# Redesigning a nanobody against a fungal BTB domain protein

The starting design was a nanobody (VHH) directed at a potassium channel tetramerisation-type BTB domain-containing protein from Mucorales. All structures and effects on binding described here were computed, and none was measured.

Target, possibly a single domain: MFETSQSTLGRDTNSLLATMFSGRHPISAESDGSYFIDRDPSHFRLVLNYLRDLRIPPTVLQDVKIRQELLQEAKYYRIDGLINILQ

Starting nanobody: QVQLVESGGGLVQAGGSLRLSCTASGRTIDLELTAWFRQAPGKEREFLATVFWSNGHTYYMDSVKGRFTISRDKGKNTVYLQMDSLKPEDTAVYYCTALQVERILVAYWGQGTQVTVSS

Here is the predicted structure of the unmutated complex.
Amino acid sequence: MFETSQSTLGRDTNSLLATMFSGRHPISAESDGSYFIDRDPSHFRLVLNYLRDLRIPPTVLQDVKIRQELLQEAKYYRIDGLINILQ
Amino acid sequence: QVQLVESGGGLVQAGGSLRLSCTASGRTIDLELTAWFRQAPGKEREFLATVFWSNGHTYYMDSVKGRFTISRDKGKNTVYLQMDSLKPEDTAVYYCTALQVERILVAYWGQGTQVTVSS
């Protein structure tokens, strides 16, 4: 199921990255300039897969627990296109 | 850990072009994406464009779409930002960032490269 426009995906990607680097994100800088991001990598990977592949697998949409977890990540990053799909 | 080094900035006249490079070194396995941001004096960092390493998909902000092109060279661990039709408002420090997702989620930043567009 893929009906999201290119411009929507661009805005979703911007919202993810802006949220990660805003002053309100709980990020710890390492001595080498890298940033640890205190979010579950498995949930974050679902967001990345959506942005990279331009779709959400039916298995994710059909599993109530996974869908709810992904929706929470989408809300955290304010990813409106993904929120609209998952609601 | 990963180090990112930007290069290719400089002074250019309006209407001109520059090609920025972002080269990754260190443990670059499993980098997911590389993105370009810029920060003009007195302004917040602004996302410009991103490319995913695995499939090459790209996304652009509307402000640069059609003028900037992001691309990748996996063999060189390098991401490029081709900037055409430059305007004085493109003057900024340009930063690359990369995301790595393994057991933890880590973002890496370069130190930035200055782009100055004169009118």
């Amino acid at each position: 199921m893929f009906e999201t426009s290119q411009s929507t995906l661009g805005r979703d990607t911007n919202s993810l990255l802006a949220t990660m680097f805003s002053g309100r994100h709980p990020i710890s800088a390492e001595s080498d300039g890298s940033y640890f991001i205190d979010r579950d990598p498995s949930h974050f990977r679902l967001v990345l897969n959506y942005l990279r592949d331009l779709r959400i697998p039916p298995t994710v949409l059909q599993d109530v627990k996974i869908r709810q977890e992904l929706l929470q990540e989408a809300k955290y990053y304010r990813i409106d296109g993904l929120i609209n799909i998952l609601q | 850990q990963v180090q990112l080094v930007e290069s290719g900035g400089g002074l250019v006249q309006a209407g001109g072009s520059l090609r920025l490079s972002c080269t990754a070194s260190g443990r670059t396995i499993d980098l997911e994406l590389t993105a370009w941001f810029r920060q003009a004096p007195g302004k917040e960092r602004e996302f410009l464009a991103t490319v995913f390493w695995s499939n090459g998909h790209t996304y652009y902000m509307d402000s640069v779409k059609g003028r900037f092109t992001i691309s990748r060279d996996k063999g060189k661990n390098t991401v490029y930002l081709q900037m055409d039709s430059l305007k004085p408002e493109d003057t900024a420090v340009y930063y690359c960032t990369a995301l790595q997702v393994e057991r933890i989620l880590v973002a890496y930043w370069g130190q930035g490269t200055q782009v100055t567009v004169s009118s």

Numbering runs sequentially along each chain and follows no antibody scheme. Target residues are always labelled as such; all others are the nanobody's.

CDR3 lay along a target strand, with L105 and A107 forming backbone hydrogen bonds to target I37 and Y35. Framework residues F37, F47 and W109 covered a helical patch around target L17 and F21. CDR2 rested against target L51 and R52, while CDR1 supplied salt bridges from E32. Each trial was compared with the best design so far, called the template.

## Trial 1: L33K

L33 in CDR1 grazed target L17 and L48. Computed against the template, L33K was strongly negative for binding. No reliable bound arrangement emerged, perhaps because lysine brought an unpaired charge into nonpolar surroundings.

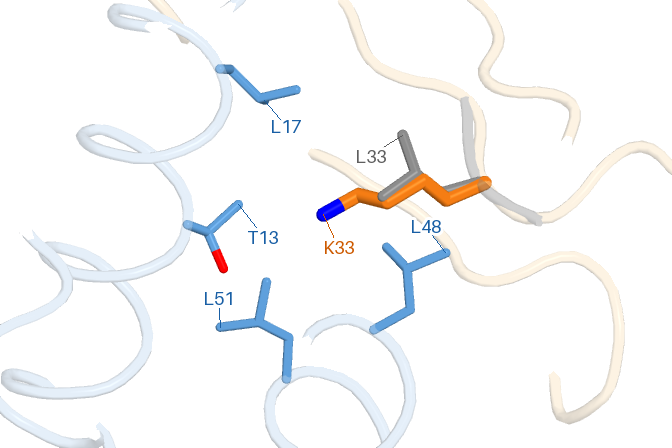
L33K near target L17 and L48, with the old side chain gray, the new one orange and target residues blue. Only one of the repeated predictions is pictured each time, with dashes for its possible hydrogen bonds; the text follows the consensus of the predictions, so the two can differ.

## Trial 2: E32M/L33Y/F52A

E32 paired with target R45 and R52, L33 brushed target L17 and L48, and F52 in CDR2 lay against target L48, L51 and R52. In the model, E32M/L33Y/F52A appeared highly detrimental to binding. The nanobody could not be placed with confidence. Losing a charge and an aromatic ring while enlarging residue 33 offered several possible causes.

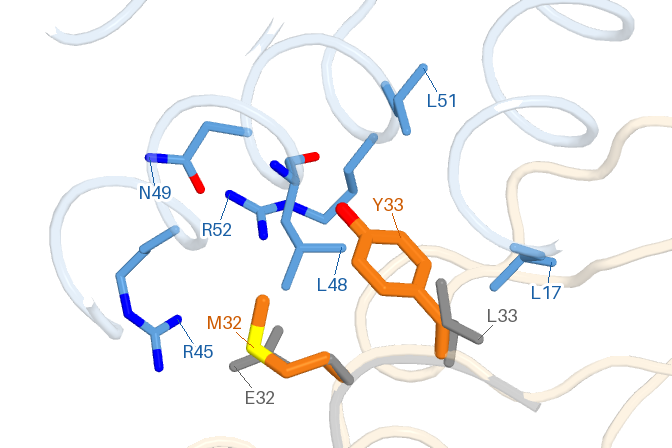
E32M and L33Y near target L17, R45, L48 and R52, with the variant laid onto the earlier pose.

## Trial 3: L105I

L105 in CDR3 bonded to the backbone of target I37 and touched target I37 and F44. L105I was predicted to make the nanobody a more potent binder. Isoleucine kept these contacts and added target R39 and P41. Its β-branched shape probably suited both the extended backbone and the pocket. This variant became the template.

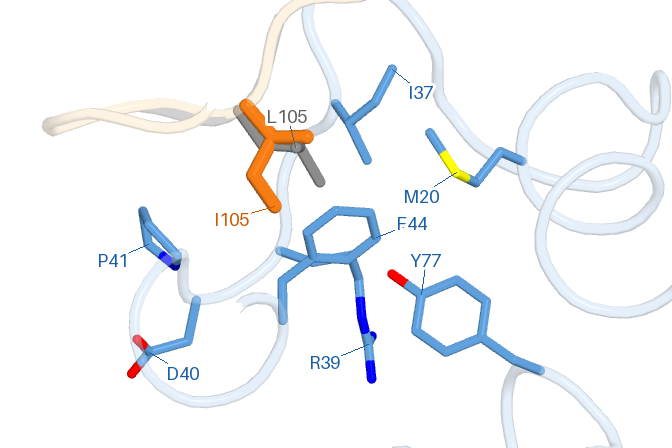
L105I among target I37, R39, P41 and F44.

## Trial 4: E32A/V106W/A107E

E32 held its salt bridges, while in CDR3 V106 skimmed target S34 and Y35, and A107 touched target F21 and paired with the target Y35 backbone. With E32A/V106W/A107E, binding was expected to be poorer. The pose changed: W106 took over the contacts of residue 107, E107 found no lasting partner, and the salt bridges vanished. Glutamate may have been unsuited to the nonpolar site at 107.

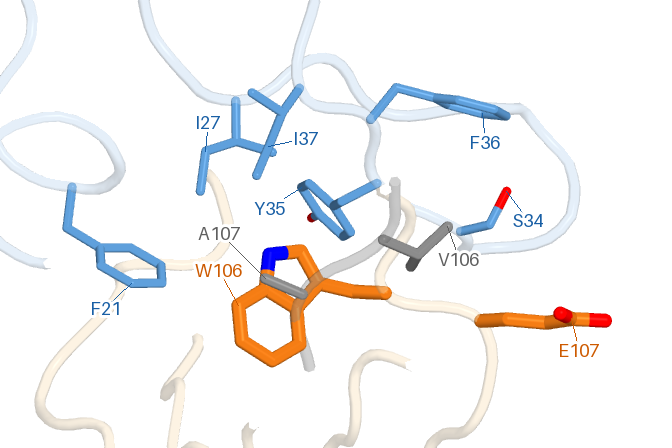
V106W and A107E near target F21 and Y35.

## Trial 5: Y59W/Y108A

Y59 in CDR2 touched target L9, L51 and L54 and hydrogen-bonded to the target L51 backbone; Y108 in CDR3 touched target S34. Predicted affinity stayed level for Y59W/Y108A, so the template was retained. W59 lay against target Q6, L9, G10 and T13, possibly offsetting the lost bond, and A108 still reached target S34.

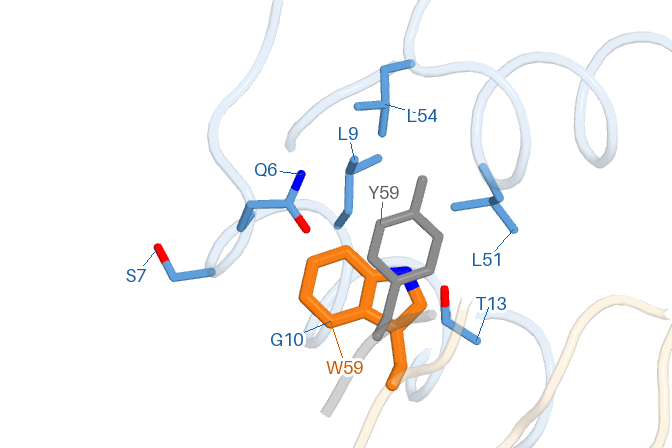
Y59W near target Q6, L9, G10 and T13.

## Trial 6: L33T/F52W/Y59K

L33 grazed target L48, F52 covered target L51 and R52, and Y59 sat among the target leucines. When L33T/F52W/Y59K was introduced, the modelled complex was weaker. W52 kept its neighbours and bonded to the target L48 backbone, but T33 lost contact, K59 reached only target T13, and E32 released target R52. Reduced nonpolar packing may have contributed.

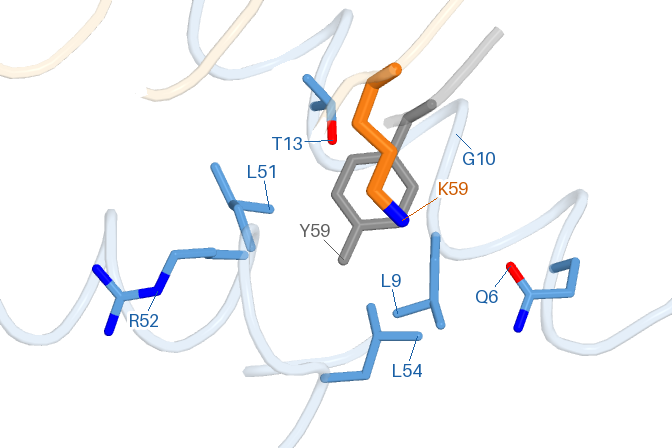
Y59K near target L9, T13, L51 and L54.

## Trial 7: Y59D/Y108M

Y59 bonded to the target L51 backbone, and Y108 rested on target S34. Computed against the template, Y59D/Y108M was neutral for binding and was not adopted. D59 touched target G10 and hydrogen-bonded to target T13, while M108 kept the serine contact. Neither tyrosine seemed indispensable.

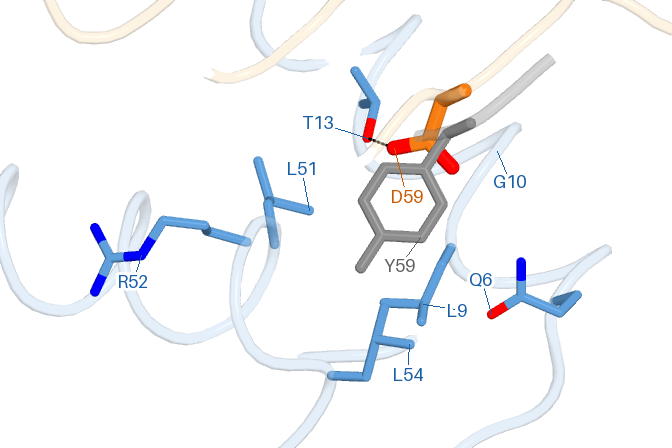
Y59D near target G10, T13 and L51.

## Trial 8: Q100P/I104P/I105G

In CDR3, Q100 had no lasting contact, I104 touched target F36, and I105 filled the pocket by target P41 and F44. Q100P/I104P/I105G appeared inconsequential for predicted binding, leaving the template unchanged. G105 kept the backbone bond, P104 met target P41, F44 and R45, and R103 gained a salt bridge to target D32. These gains may have compensated for the missing isoleucine side chain.

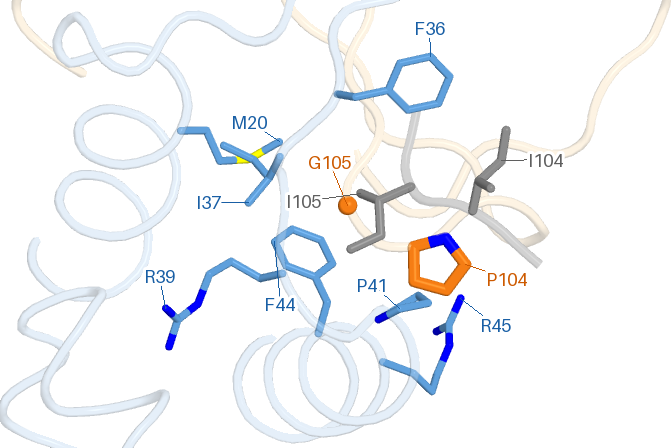
I104P and I105G near target F36, I37, P41 and F44.

## Trial 9: E32Y/I105M

E32 paired with target R45 and R52, and I105 touched target I37, R39, P41 and F44. E32Y/I105M rendered the nanobody less potent in the prediction. Y32 traded the salt bridges for hydrogen bonds to target N49 and R52. M105 kept the same neighbours, although V101 lost target F44. Flexible methionine may have fitted less well, but the contacts did not settle the cause.

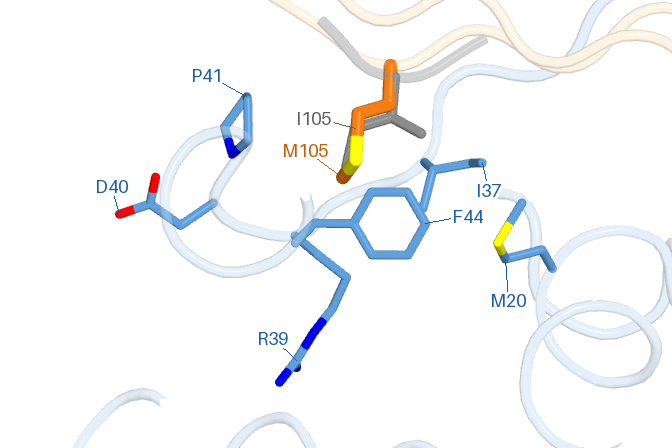
I105M among target I37, R39, P41 and F44.

## Trial 10: F52L/Y59H/I105L

F52 and Y59 both touched target L51, and I105 occupied its pocket. With F52L/Y59H/I105L, binding was expected to be much poorer. L52 only skimmed the target, H59 shifted to target G10, and H57 lost its bond to the target R52 backbone. L105 gave up target R39 and P41, undoing trial 3; a looser CDR2 probably added to that cost.

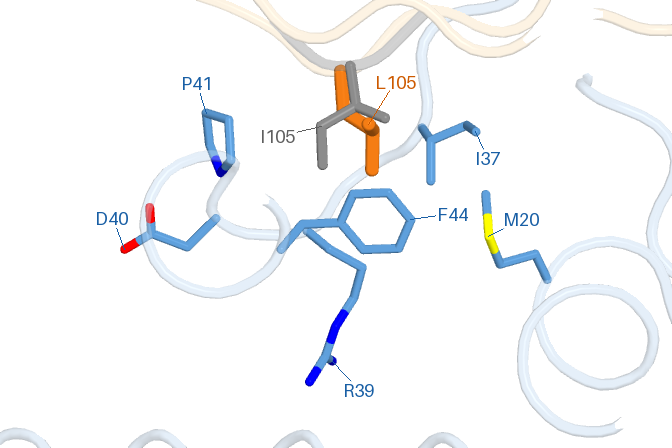
I105L near target I37, R39, P41 and F44.

## Trial 11: F52Q

F52 lay against target L51 and R52 at the end of a helix. Predicted affinity fell for F52Q. Glutamine bonded to the target L51 backbone but lost the ring's packing, and both N55 and H57 lost interactions with target R52. The ring therefore seemed to support the neighbouring CDR2 residues as well.

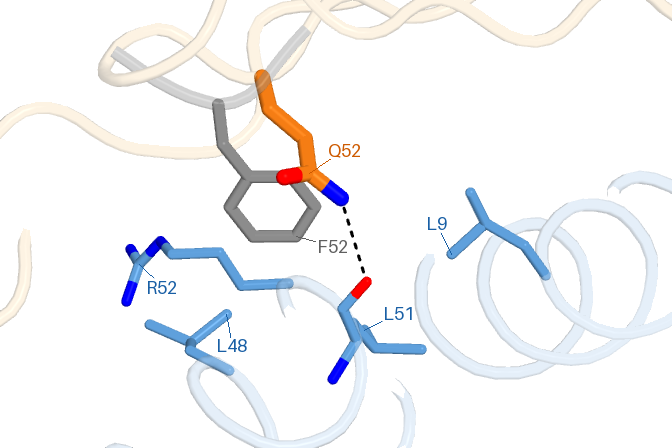
F52Q beside target L51 and R52.

## Trial 12: L33I/L99W/A107V

L33 grazed target L48, L99 in CDR3 touched target M20 and F44, and A107 met target F21. When L33I/L99W/A107V was introduced, the computed complex was weaker. I33 changed little, W99 added target L16, L17 and L48, and V107 added packing against target Y35 and I37. However, E32 lost target R45 and Y59 lost its hydrogen bond, suggesting that the extra bulk disturbed the fit elsewhere.

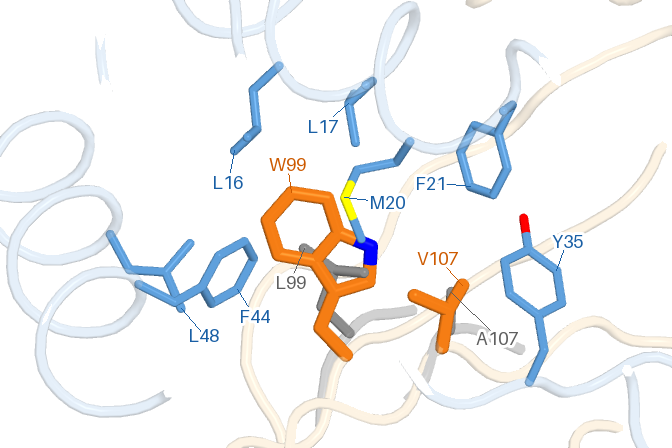
L99W and A107V near target L17, M20, F21, Y35 and F44.

## Trial 13: E32Y/T50N

E32 bridged target R45 and R52, and T50 in CDR2 touched target T13. Computed against the template, E32Y/T50N left binding unchanged and was set aside. Y32 again bonded to target N49 and R52, while N50 only brushed target T13. This tolerance of tyrosine cast suspicion on I105M in trial 9, without proving it responsible.

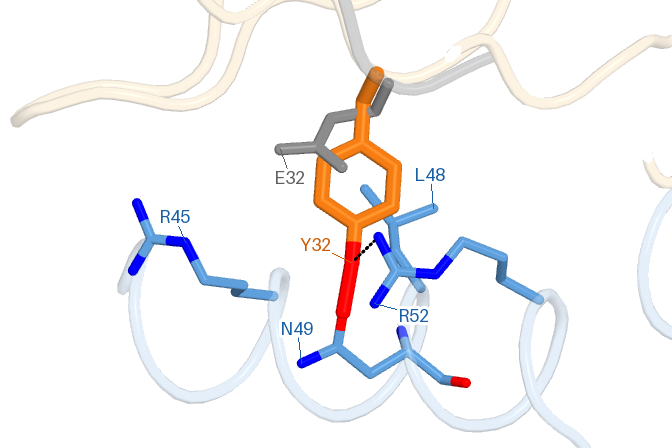
E32Y near target R45, L48, N49 and R52.

## Trial 14: E32H

Besides its salt bridges, E32 touched target L48. In the model, E32H appeared to make no difference to binding, and the template stood. Histidine lay against target L48 and R52 and hydrogen-bonded to target N49 and R52. A polar ring could evidently stand in for the negative charge.

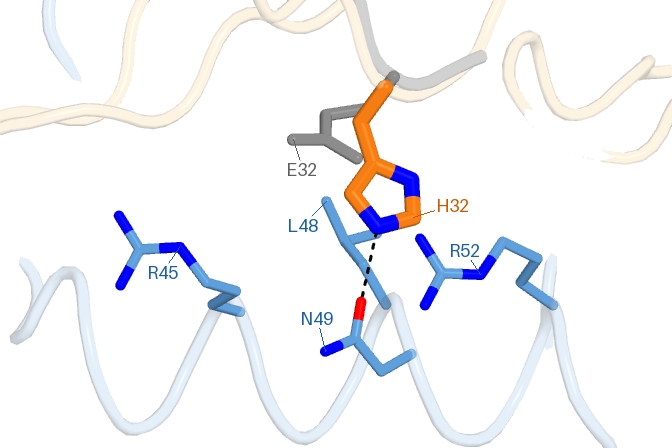
E32H near target R45, L48, N49 and R52.

## Trial 15: F52I/Y59N/I105V

F52 and Y59 shared target L51, and I105 reached as far as target R39. F52I/Y59N/I105V was predicted to make the nanobody less potent. I52 and N59 both lost target L51, H57 lost its bond to target R52, and V105 fell short of target R39. The smaller side chains probably left the interface underfilled.

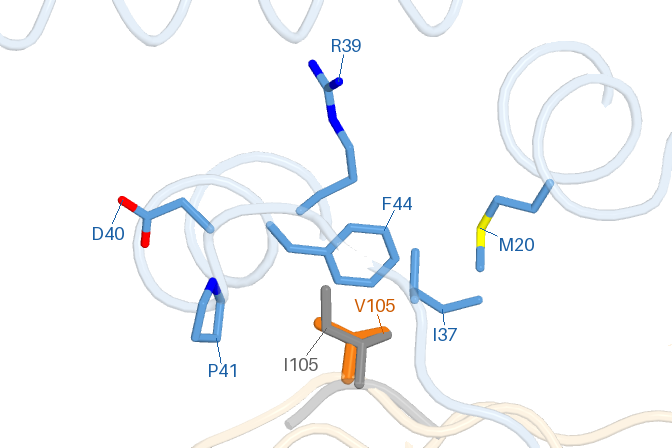
I105V near target I37, R39, P41 and F44.

## Trial 16: H57R/A107L

H57 in CDR2 bonded to the target R52 backbone and touched target L54; A107 touched target F21 and paired with the target Y35 backbone. With H57R/A107L, binding was expected to be better, and this variant became the template. R57 kept its interactions and added packing against target R52, while L107 retained alanine's partners. Both longer side chains may have buried more surface, but their contributions were not separated.

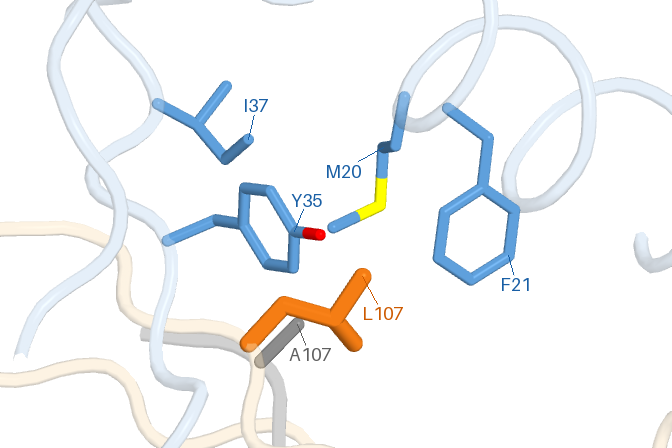
A107L near target M20, F21, Y35 and I37.

## Trial 17: I29V/L99V/V106I

I29 in CDR1 had no lasting contact, L99 touched target M20, F44 and L48, and V106 skimmed target S34 and Y35. Predicted affinity rose for I29V/L99V/V106I, which became the template. V29 stayed clear of the target, V99 exchanged target L48 for target F21, and I106 also brushed target F36. T50, T97 and L107 gained contacts, so the smaller residue at 99 may have allowed closer seating.

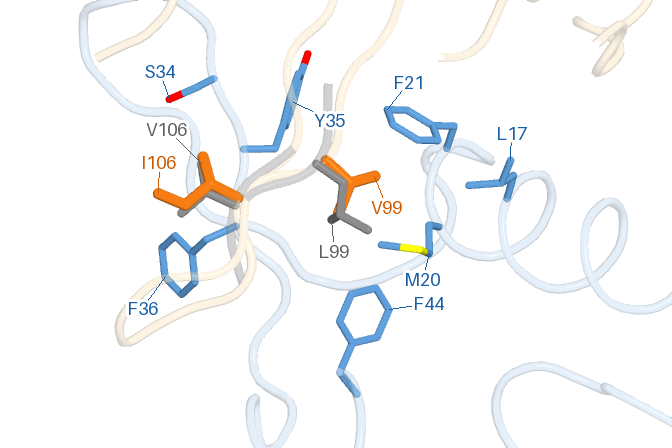
L99V and V106I near target M20, F21, Y35, F36 and F44.

## Trial 18: T28D/W53F/Q100D

T28 in CDR1, W53 in CDR2 and Q100 in CDR3 all lacked persistent target contacts. When T28D/W53F/Q100D was introduced, the modelled complex was about as tight as before, and the template was kept. The replacements also stayed out of contact, which probably explained the tolerance despite some shuffling of contacts elsewhere.

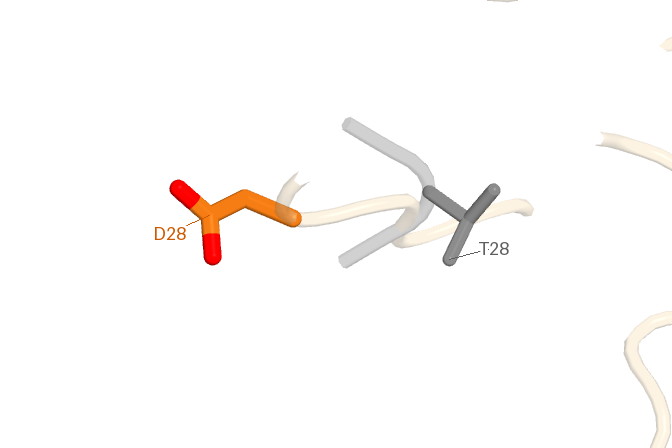
T28D, with the old binder laid onto the new pose and no target residue close enough to draw.

## The final design

The best design came from trial 17 and carried I29V/H57R/L99V/L105I/V106I/A107L. Its interface was modelled with confidence, and it was predicted to bind far better than the starting nanobody.

Final nanobody: QVQLVESGGGLVQAGGSLRLSCTASGRTVDLELTAWFRQAPGKEREFLATVFWSNGRTYYMDSVKGRFTISRDKGKNTVYLQMDSLKPEDTAVYYCTAVQVERIIILYWGQGTQVTVSS

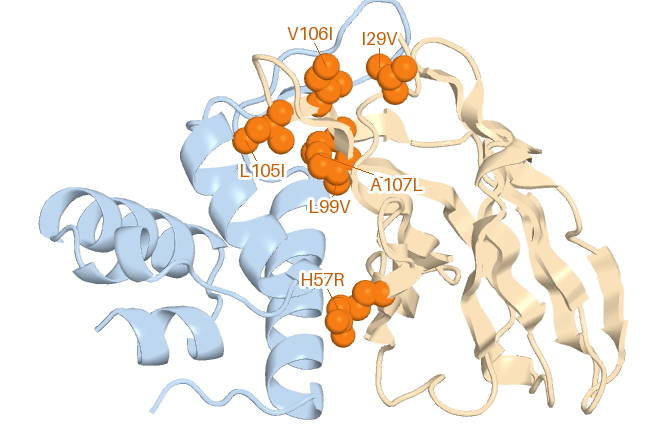
The final complex, with the target pale blue, the nanobody pale orange and side chains that differ from the start shown as orange spheres.

## What this target wants from a binder

The predictions favored a CDR3 paired through its backbone with target Y35 and I37, with aliphatic side chains covering target M20, F21 and F44. Isoleucine outperformed leucine at 105. Valine at 99 and leucine at 107 belonged to improved designs, although neither was tested alone. Framework F37, F47 and W109 covered the patch around target L17 and F21 but were never varied.

In CDR2, the predictions favored phenylalanine at 52 against target L51 and R52, as every variant replacing it fared worse. Arginine at 57 suited the same region. Position 32 accepted glutamate or a hydrogen-bonding ring, and positions 59 and 108 tolerated varied side chains.

The clearest things to avoid were lysine in place of the nonpolar L33 and glutamine at 52. Tryptophan at 99 and glutamate at 107 were also suspect, though tried only in combinations. Added contacts did not improve predicted binding reliably when existing ones were lost in exchange.